Biochemist: The target is a DUF1963 domain-containing protein from Actinomycetes, and the binder is a nanobody.

Target sequence: MAKLGGQPYWLDEPFWPVSATFRRPMVFVGQFPLPGPPVRMGYLFIADDPNGRGLTMEPEEGDNALLVQPGGRVPGFVRGLPRATGPSLWRRGARRTDRVPVELRVTAAGPVGSGAGRVAVTAAGPVGADRFGWVGGRPRGWRSDFVELLDDSWRFFFQIDGAEGIDGDAYALNFGGGTGYAFLSRDEREGRFFWDCA

Starting nanobody: EVQLLESGGGEVQPGGSLRLSCAASGFTFSDYAMSWYRQAPGKQREWVSTINDDGNIAYAESVKGRFTISRDNAKNTLYLQMSSLRAEDTAVYYCAKRPDDYTALSYESRSWGQGTLVTVKP

Backbone model:
Amino acid sequence: MAKLGGQPYWLDEPFWPVSATFRRPMVFVGQFPLPGPPVRMGYLFIADDPNGRGLTMEPEEGDNALLVQPGGRVPGFVRGLPRATGPSLWRRGARRTDRVPVELRVTAAGPVGSGAGRVAVTAAGPVGADRFGWVGGRPRGWRSDFVELLDDSWRFFFQIDGAEGIDGDAYALNFGGGTGYAFLSRDEREGRFFWDCA
Amino acid sequence: EVQLLESGGGEVQPGGSLRLSCAASGFTFSDYAMSWYRQAPGKQREWVSTINDDGNIAYAESVKGRFTISRDNAKNTLYLQMSSLRAEDTAVYYCAKRPDDYTALSYESRSWGQGTLVTVKP
């Protein structure tokens, strides 16, 4: 089941990544099934850095994790704890320091744009975001110099838009108004995630 | 060297109960998370339950409410109490020790026992 927030539906031993920069558990953003049988799940985690001060955008510096289960590989730069639960996607409450956990169903809204093979994904929440990102095709808006993620060793999985209160829907996703990008290794056992500011 | 020896498997009727044990040696048992996995004929090995060194427990959704994992650190023994057994629980059950390096979560990085067969008769 594809979802944003809540707690992971672990298909193998729980593993909760810890941010290298902040040495705190990462925030669970969501889980996304991989195509085809057998059943496999991608689990996205990001550093708890809502102000962007840690510059935690890089894919291989231990502040982002895209885990695959079952049978996935965890890169050596990702450390974690054997915990099934932890911090999850949140929105800001009435007070600036309030964190209100959210859990949102992810649905495919059908193809968008010509020739891309891209499927928009939407999440309906109390704060009104109706499109949240893209699955398939090629990444849109890419500005990073991590060009190796565009080669044949990696396959684009999805992208997810940051929520910095443009529409009043301030999730824990603070990419400086930018976008996060998720990739899978060719054998689909290993993930990468990074984000790029607007 | 790590040794894990499962026991307690057997045949049982649907709705029945079994308790599996895993005797561990060759490492400081109380320092490590321990898990149960199972493999049904023709299927991939699947995670069943984990109990951490601090006592935190997690279950696969398919066994929640029916299975109970526990450990006895004084006896270096891991247990799985299975109840309300169903035909789909038929599998070889394996005890597993998490590797020293917790970032290595592949099946190849775990230490495994030889397995014990549980058969739930249809």

With each chain numbered sequentially, how does the nanobody sit?

Structural biologist: It lies against target loops. Binder Ser35, Tyr37, Arg98 and Arg110 make polar contacts with target Glu13, while framework Trp47 covers target Asp12 to Pro14. CDR2 meets target Pro82 and Arg83, and CDR3 rests on target Phe15. All the structures and outcomes here are computed predictions, untested by experiment.

Biochemist: What does N52Y/L105F do?

Structural biologist: It scores below the start. In CDR2, Asn52 hydrogen-bonds to the backbone of target Pro82, and in CDR3, Leu105 leans on target Phe15. Aromatic rings may be too bulky here, but the variant cannot be placed reliably, so its contacts are unknown.

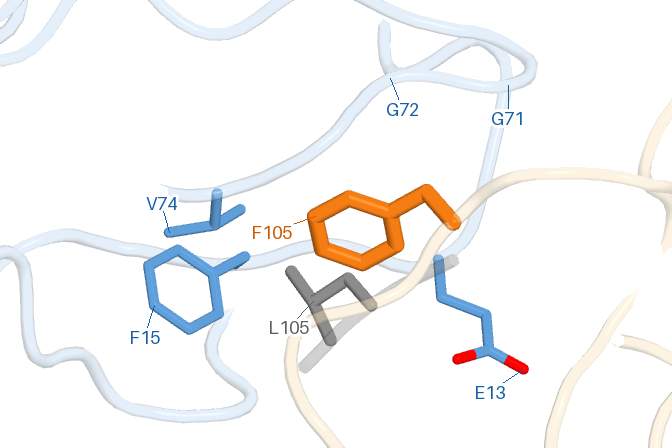
L105F near target Glu13, Phe15, Gly72 and Val74, with the old side chain gray, the new one orange and target residues blue. These views use one predicted model apiece and draw its polar contacts as dashes; some don't hold up in repeat predictions, and the text doesn't count them.

Biochemist: And R98P/Y102F, both in CDR3?

Structural biologist: Predicted binding is weaker than for the start, and the pose is uncertain. Proline cannot keep Arg98's salt bridge to target Glu13 and may distort the loop. Phenylalanine retains the ring that Tyr102 lays on target Phe15, so proline is the likelier cause.

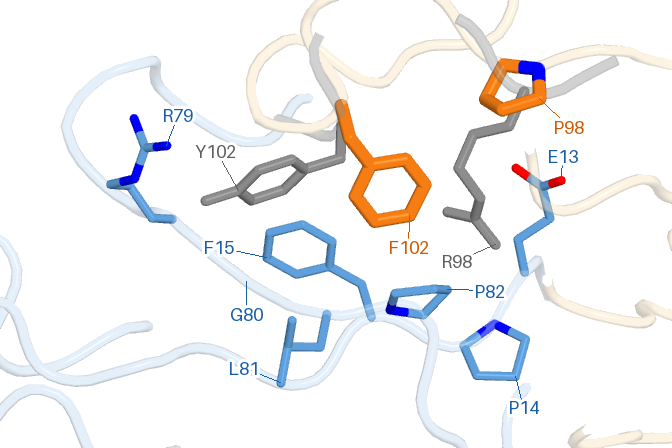
R98P/Y102F beside target Glu13, Pro14, Phe15 and Pro82.

Biochemist: How does N56D/A104D fare?

Structural biologist: The modelled interface improves, making this the current lead. In CDR2, Asn56 simply rests against target Arg83, whereas the similarly sized but negative Asp56 forms a salt bridge with it. CDR3 position 104 has no lasting contact before or after. Binder Trp47 also gains target Trp10 and Leu11. Charge pairing plausibly helps, though the swaps are not tested separately.

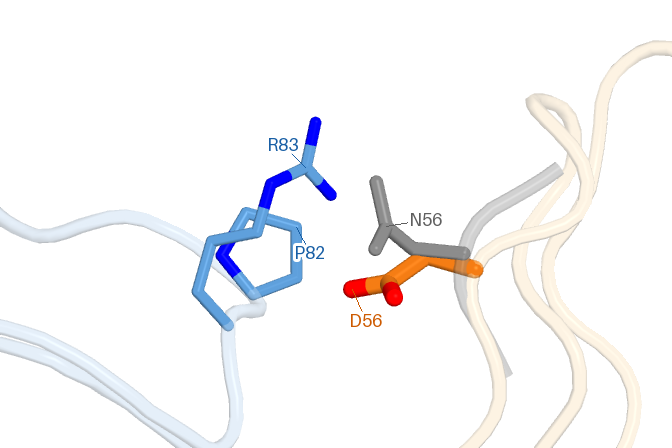
N56D beside target Pro82 and Arg83.

Biochemist: Building on that, what about N52W/R110N?

Structural biologist: It scores far below the current lead, with no dependable pose. Tryptophan lacks the amide that Asn52 offers to the backbone of target Pro82. In CDR3, neutral asparagine cannot replace Arg110's salt bridges to target Asp12 and Glu13. Either loss could matter.

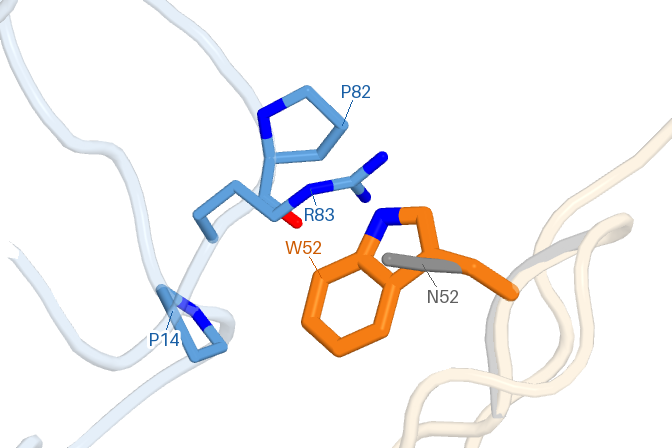
N52W, laid onto the earlier design's pose, near target Pro14, Pro82 and Arg83.

Biochemist: What comes of D54E/S109D?

Structural biologist: The modelled interface deteriorates. In CDR2, Asp54 forms a salt bridge with target Arg83, which the longer Glu54 fails to hold here despite its equal charge. CDR3 position 109 has no stable partner as serine or aspartate.

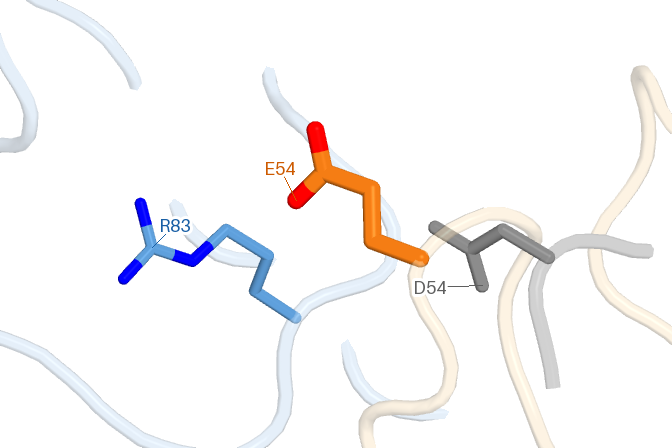
D54E near target Arg83.

Biochemist: And the combination D54E/Y107R?

Structural biologist: Predicted binding is much weaker. This time Glu54 keeps the bridge to target Arg83, so glutamate can reach it. In CDR3, Tyr107 only grazes target Asp12 and Pro70, while Arg107 gains a salt bridge to Asp12. Binder Tyr37 and Leu105 lose packing against target Asp12 and Gly72 respectively, but the contacts do not readily explain so large a drop.

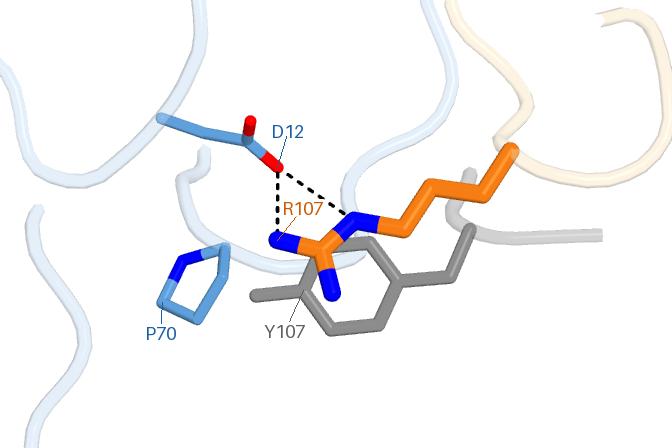
Y107R beside target Asp12 and Pro70.

Biochemist: Where does S106W/R110Y land?

Structural biologist: Far below the current lead by the score. In CDR3, Ser106 skims the target, whereas Trp106 lies against target Arg73. Tyr110 still hydrogen-bonds to target Glu13, but Arg110's salt bridges are gone, as is binder Tyr37's hydrogen bond to that glutamate. A neutral ring seems a poor substitute for a positive charge beside this acidic loop.

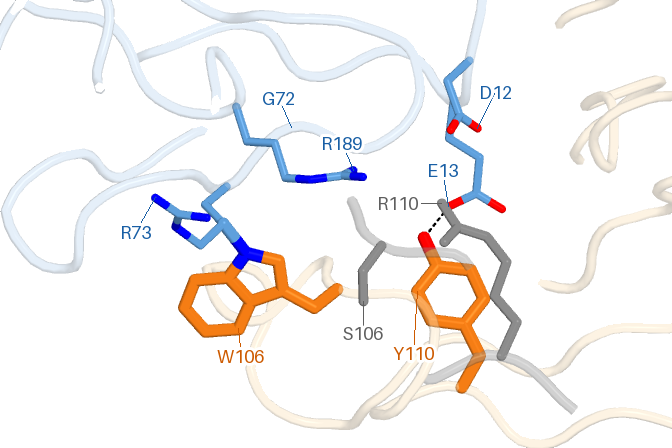
S106W/R110Y with target Asp12, Glu13, Gly72 and Arg73.

Biochemist: What happens with D100E/L105T?

Structural biologist: Predicted binding is stronger, and both CDR3 swaps join N56D/A104D in the current lead. Leu105 sits against target Gly72 and Val74, while the smaller, polar Thr105 hydrogen-bonds to the Gly72 backbone. Exposed loop backbone offers polar partners, which may suit threonine. Position 100 makes no persistent contact with either acid, though an indirect contribution is possible.

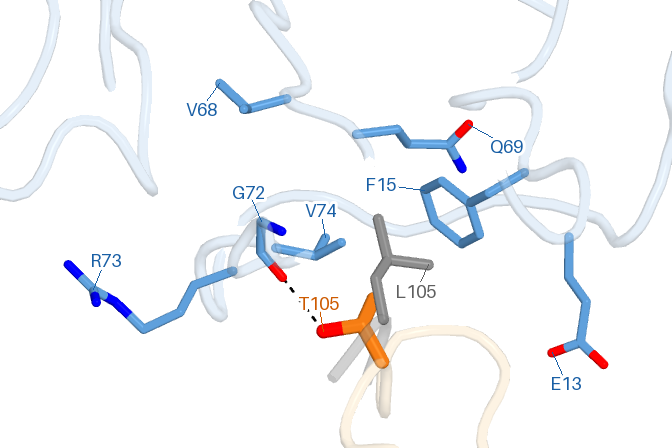
L105T among target Phe15, Gly72, Arg73 and Val74.

Biochemist: From there, how does D54L/R110K compare?

Structural biologist: It is greatly inferior by the score. Leu54 hardly reaches target Arg83, giving up Asp54's salt bridge. Lys110 preserves the bridge to target Glu13, but binder Tyr37 loses its hydrogen bond there. The missing acid may be costly, and lysine may support the polar network less well than arginine's broad guanidinium group.

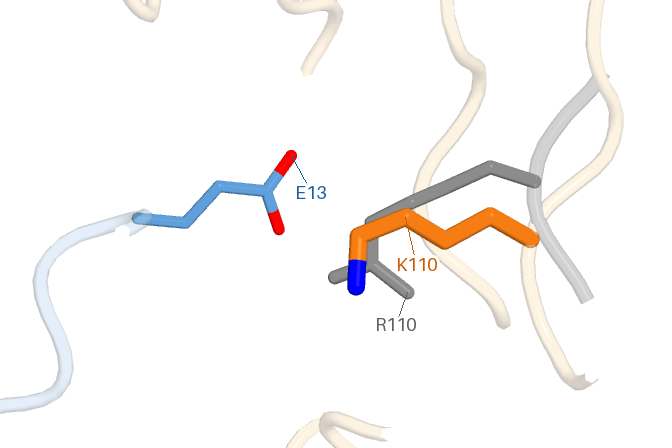
R110K beside target Glu13.

Biochemist: What about D56N/T105L?

Structural biologist: That design scores below the current lead. Leu105 regains its packing on target Gly72 and Val74 and bonds to Gly72 backbone to backbone, while Asn56 rests on target Arg83. Binder Arg98 loses a hydrogen bond to the backbone of target Pro14. Since binder Glu100 and Asp104 remain, this supports Asp56 and Thr105 as a pair. Asp56 only brushes target Arg83 in the current lead, so any benefit may come from longer-range attraction.

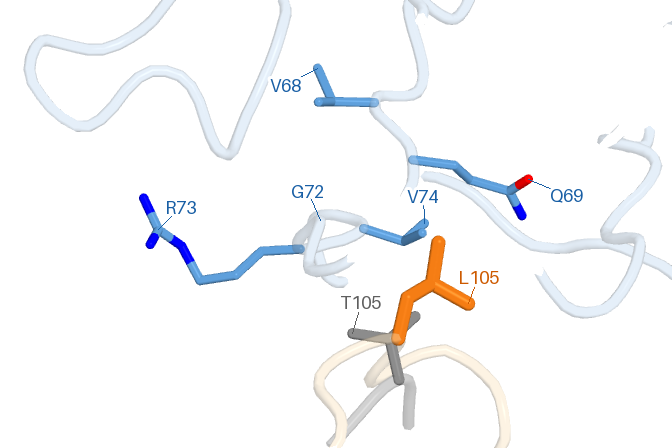
T105L near target Gly72, Arg73 and Val74.

Biochemist: And T103I/T105S, within CDR3?

Structural biologist: The modelled interface deteriorates sharply. Thr103 nestles against target Phe15 and Val74, but the larger Ile103 makes only glancing contact. Ser105 keeps the hydrogen bond to target Gly72 while shedding threonine's methyl group. Close fit may therefore matter alongside that bond, though neither swap can be blamed alone.

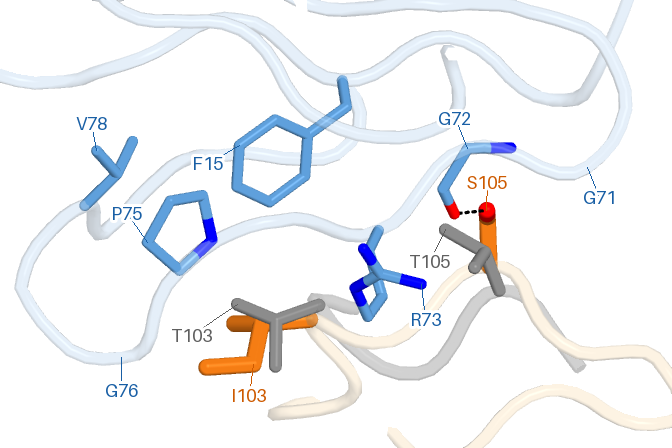
T103I/T105S with target Phe15, Gly72, Pro75 and Val78.

Biochemist: How does D56N/Y102W do?

Structural biologist: It is inferior by the score. Trp102 keeps Tyr102's packing on target Phe15 and Pro82 and extends to Gly80 and Leu81. Asn56 again lies on target Arg83 without a charge, and binder Arg98 again loses its bond to target Pro14. Wider coverage apparently does not offset those changes.

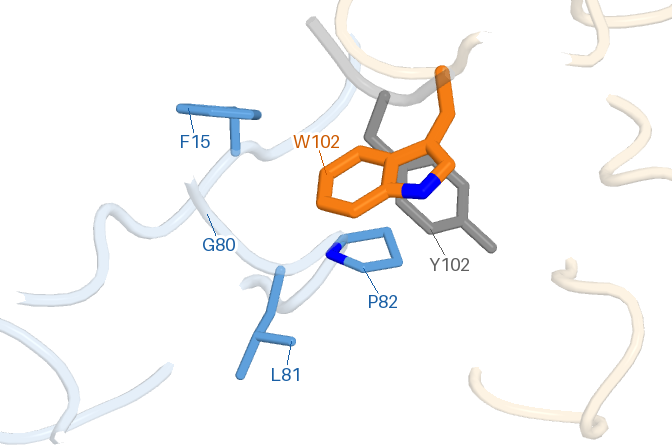
Y102W beside target Phe15, Gly80, Leu81 and Pro82.

Biochemist: What is the result of N52L/D56Q in CDR2?

Structural biologist: Much weaker predicted binding. Leu52 still touches target Pro82, but its hydrocarbon side chain cannot make Asn52's hydrogen bond to that backbone. Gln56 hydrogen-bonds to target Arg83, engaging it more closely than Asp56 does, yet it is neutral. The lost backbone bond and the lost charge are both plausible causes.

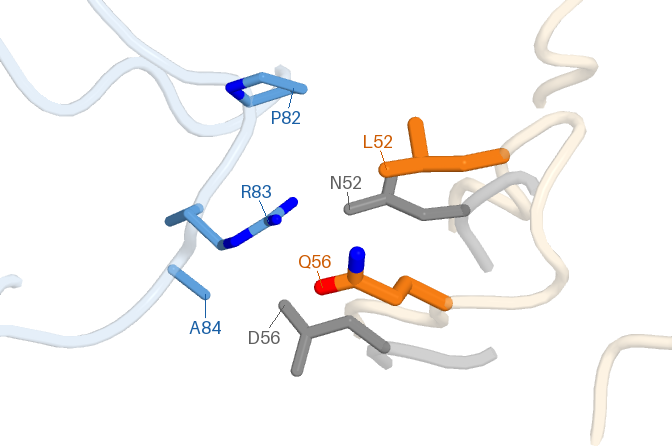
N52L/D56Q near target Pro82, Arg83 and Ala84.

Biochemist: Suppose the swaps are S35G/Y107V?

Structural biologist: The design scores far below the current lead. There, Ser35 in CDR1 hydrogen-bonds to target Glu13, and Tyr107 now does so to target Asp12. Neither replacement has a hydroxyl or stays in contact. Binder Thr50 picks up a bond to target Glu13, seemingly too little to compensate.

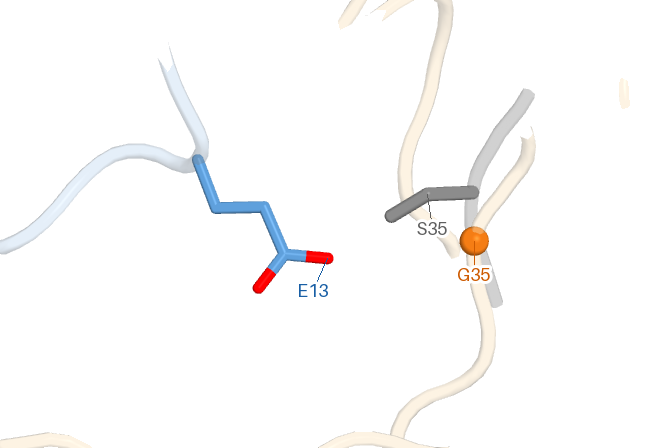
S35G near target Glu13.

Biochemist: What does T50R/N52Q give?

Structural biologist: The modelled interface deteriorates greatly. In CDR2, Thr50 scarcely meets the target, whereas Arg50 bonds to the backbones of target Pro14 and Pro82. However, Gln52 loses Asn52's hydrogen bond to Pro82, and binder Trp47 comes away from target Trp10 and Leu11. The longer side chains may disturb the surrounding fit.

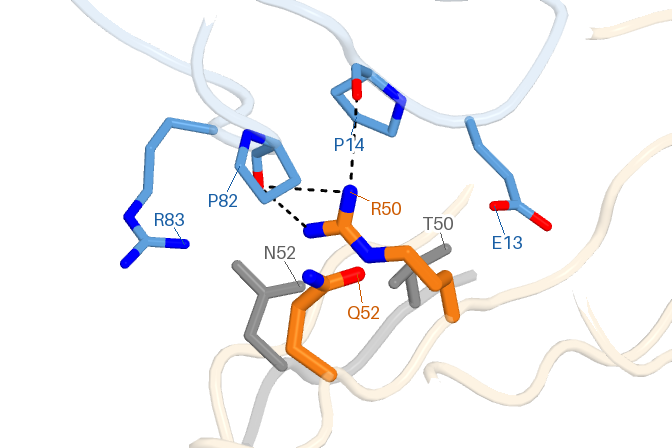
T50R/N52Q with target Glu13, Pro14, Pro82 and Arg83.

Biochemist: How about Y107R/R110P?

Structural biologist: Predicted binding is far weaker, and no trustworthy pose emerges. The swaps remove Tyr107's hydroxyl, which bonds to target Asp12, and Arg110's charge, which pairs with target Glu13. Proline may also constrain CDR3 unfavorably.

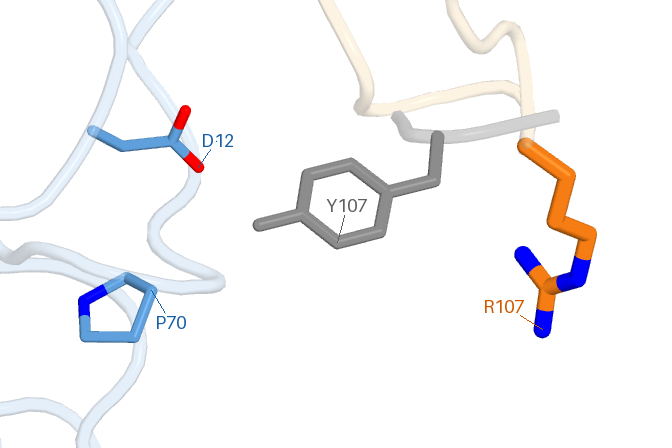
Y107R, laid onto the earlier design's pose, near target Asp12 and Pro70.

Biochemist: And Y107T/R110L?

Structural biologist: It is far inferior by the score, with a placement too uncertain to read contacts from. Threonine is probably too short to reach target Asp12 as Tyr107 does, and leucine cannot form Arg110's salt bridge with target Glu13.

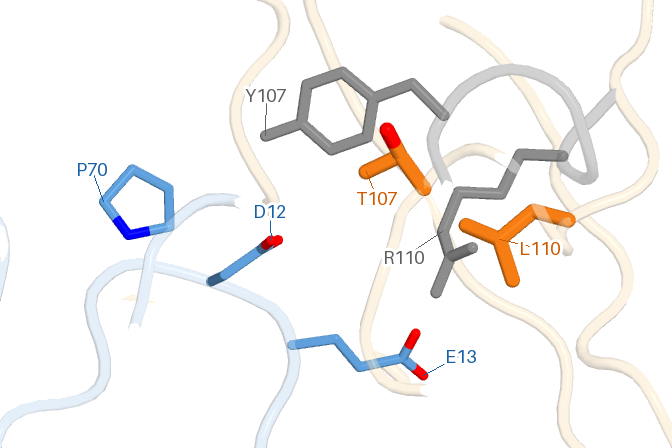
Y107T/R110L near target Asp12, Glu13 and Pro70.

Biochemist: Which design is best overall?

Structural biologist: The one carrying N56D/D100E/A104D/L105T. It scores far above the start, and its interface is predicted with confidence.

Its sequence: EVQLLESGGGEVQPGGSLRLSCAASGFTFSDYAMSWYRQAPGKQREWVSTINDDGDIAYAESVKGRFTISRDNAKNTLYLQMSSLRAEDTAVYYCAKRPEDYTDTSYESRSWGQGTLVTVKP

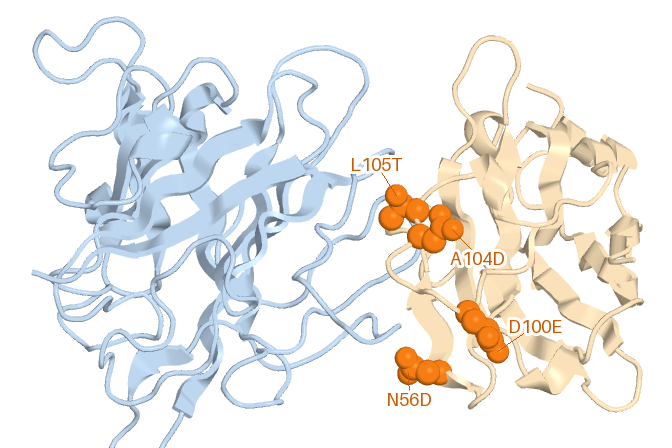
The whole final complex, with the target pale blue, the binder pale orange and side chains that differ from the start as orange spheres.

Biochemist: So what does this target want from a binder?

Structural biologist: The predictions favor surrounding target Asp12 and Glu13 with hydroxyls from binder Ser35, Tyr37 and Tyr107 and positive charge from Arg98 and Arg110. Binder Trp47 covers that same loop, while Tyr102 and Thr103 fit against target Phe15. In CDR2, they favor a short amide at 52 for the backbone of target Pro82, and aspartates at 54 and 56 near target Arg83. Threonine at binder position 105 appears to suit the backbone of target Gly72.

They disfavor replacing binder Arg110, even with lysine, enlarging Asn52, neutralizing the CDR2 acids, stripping those hydroxyls or putting proline at 98 or 110. Because the swaps come in pairs, each single-position preference is an inference. Larger side chains often add contacts in designs that score lower, so the predictions favor preserving this polar network over simply touching more of the target.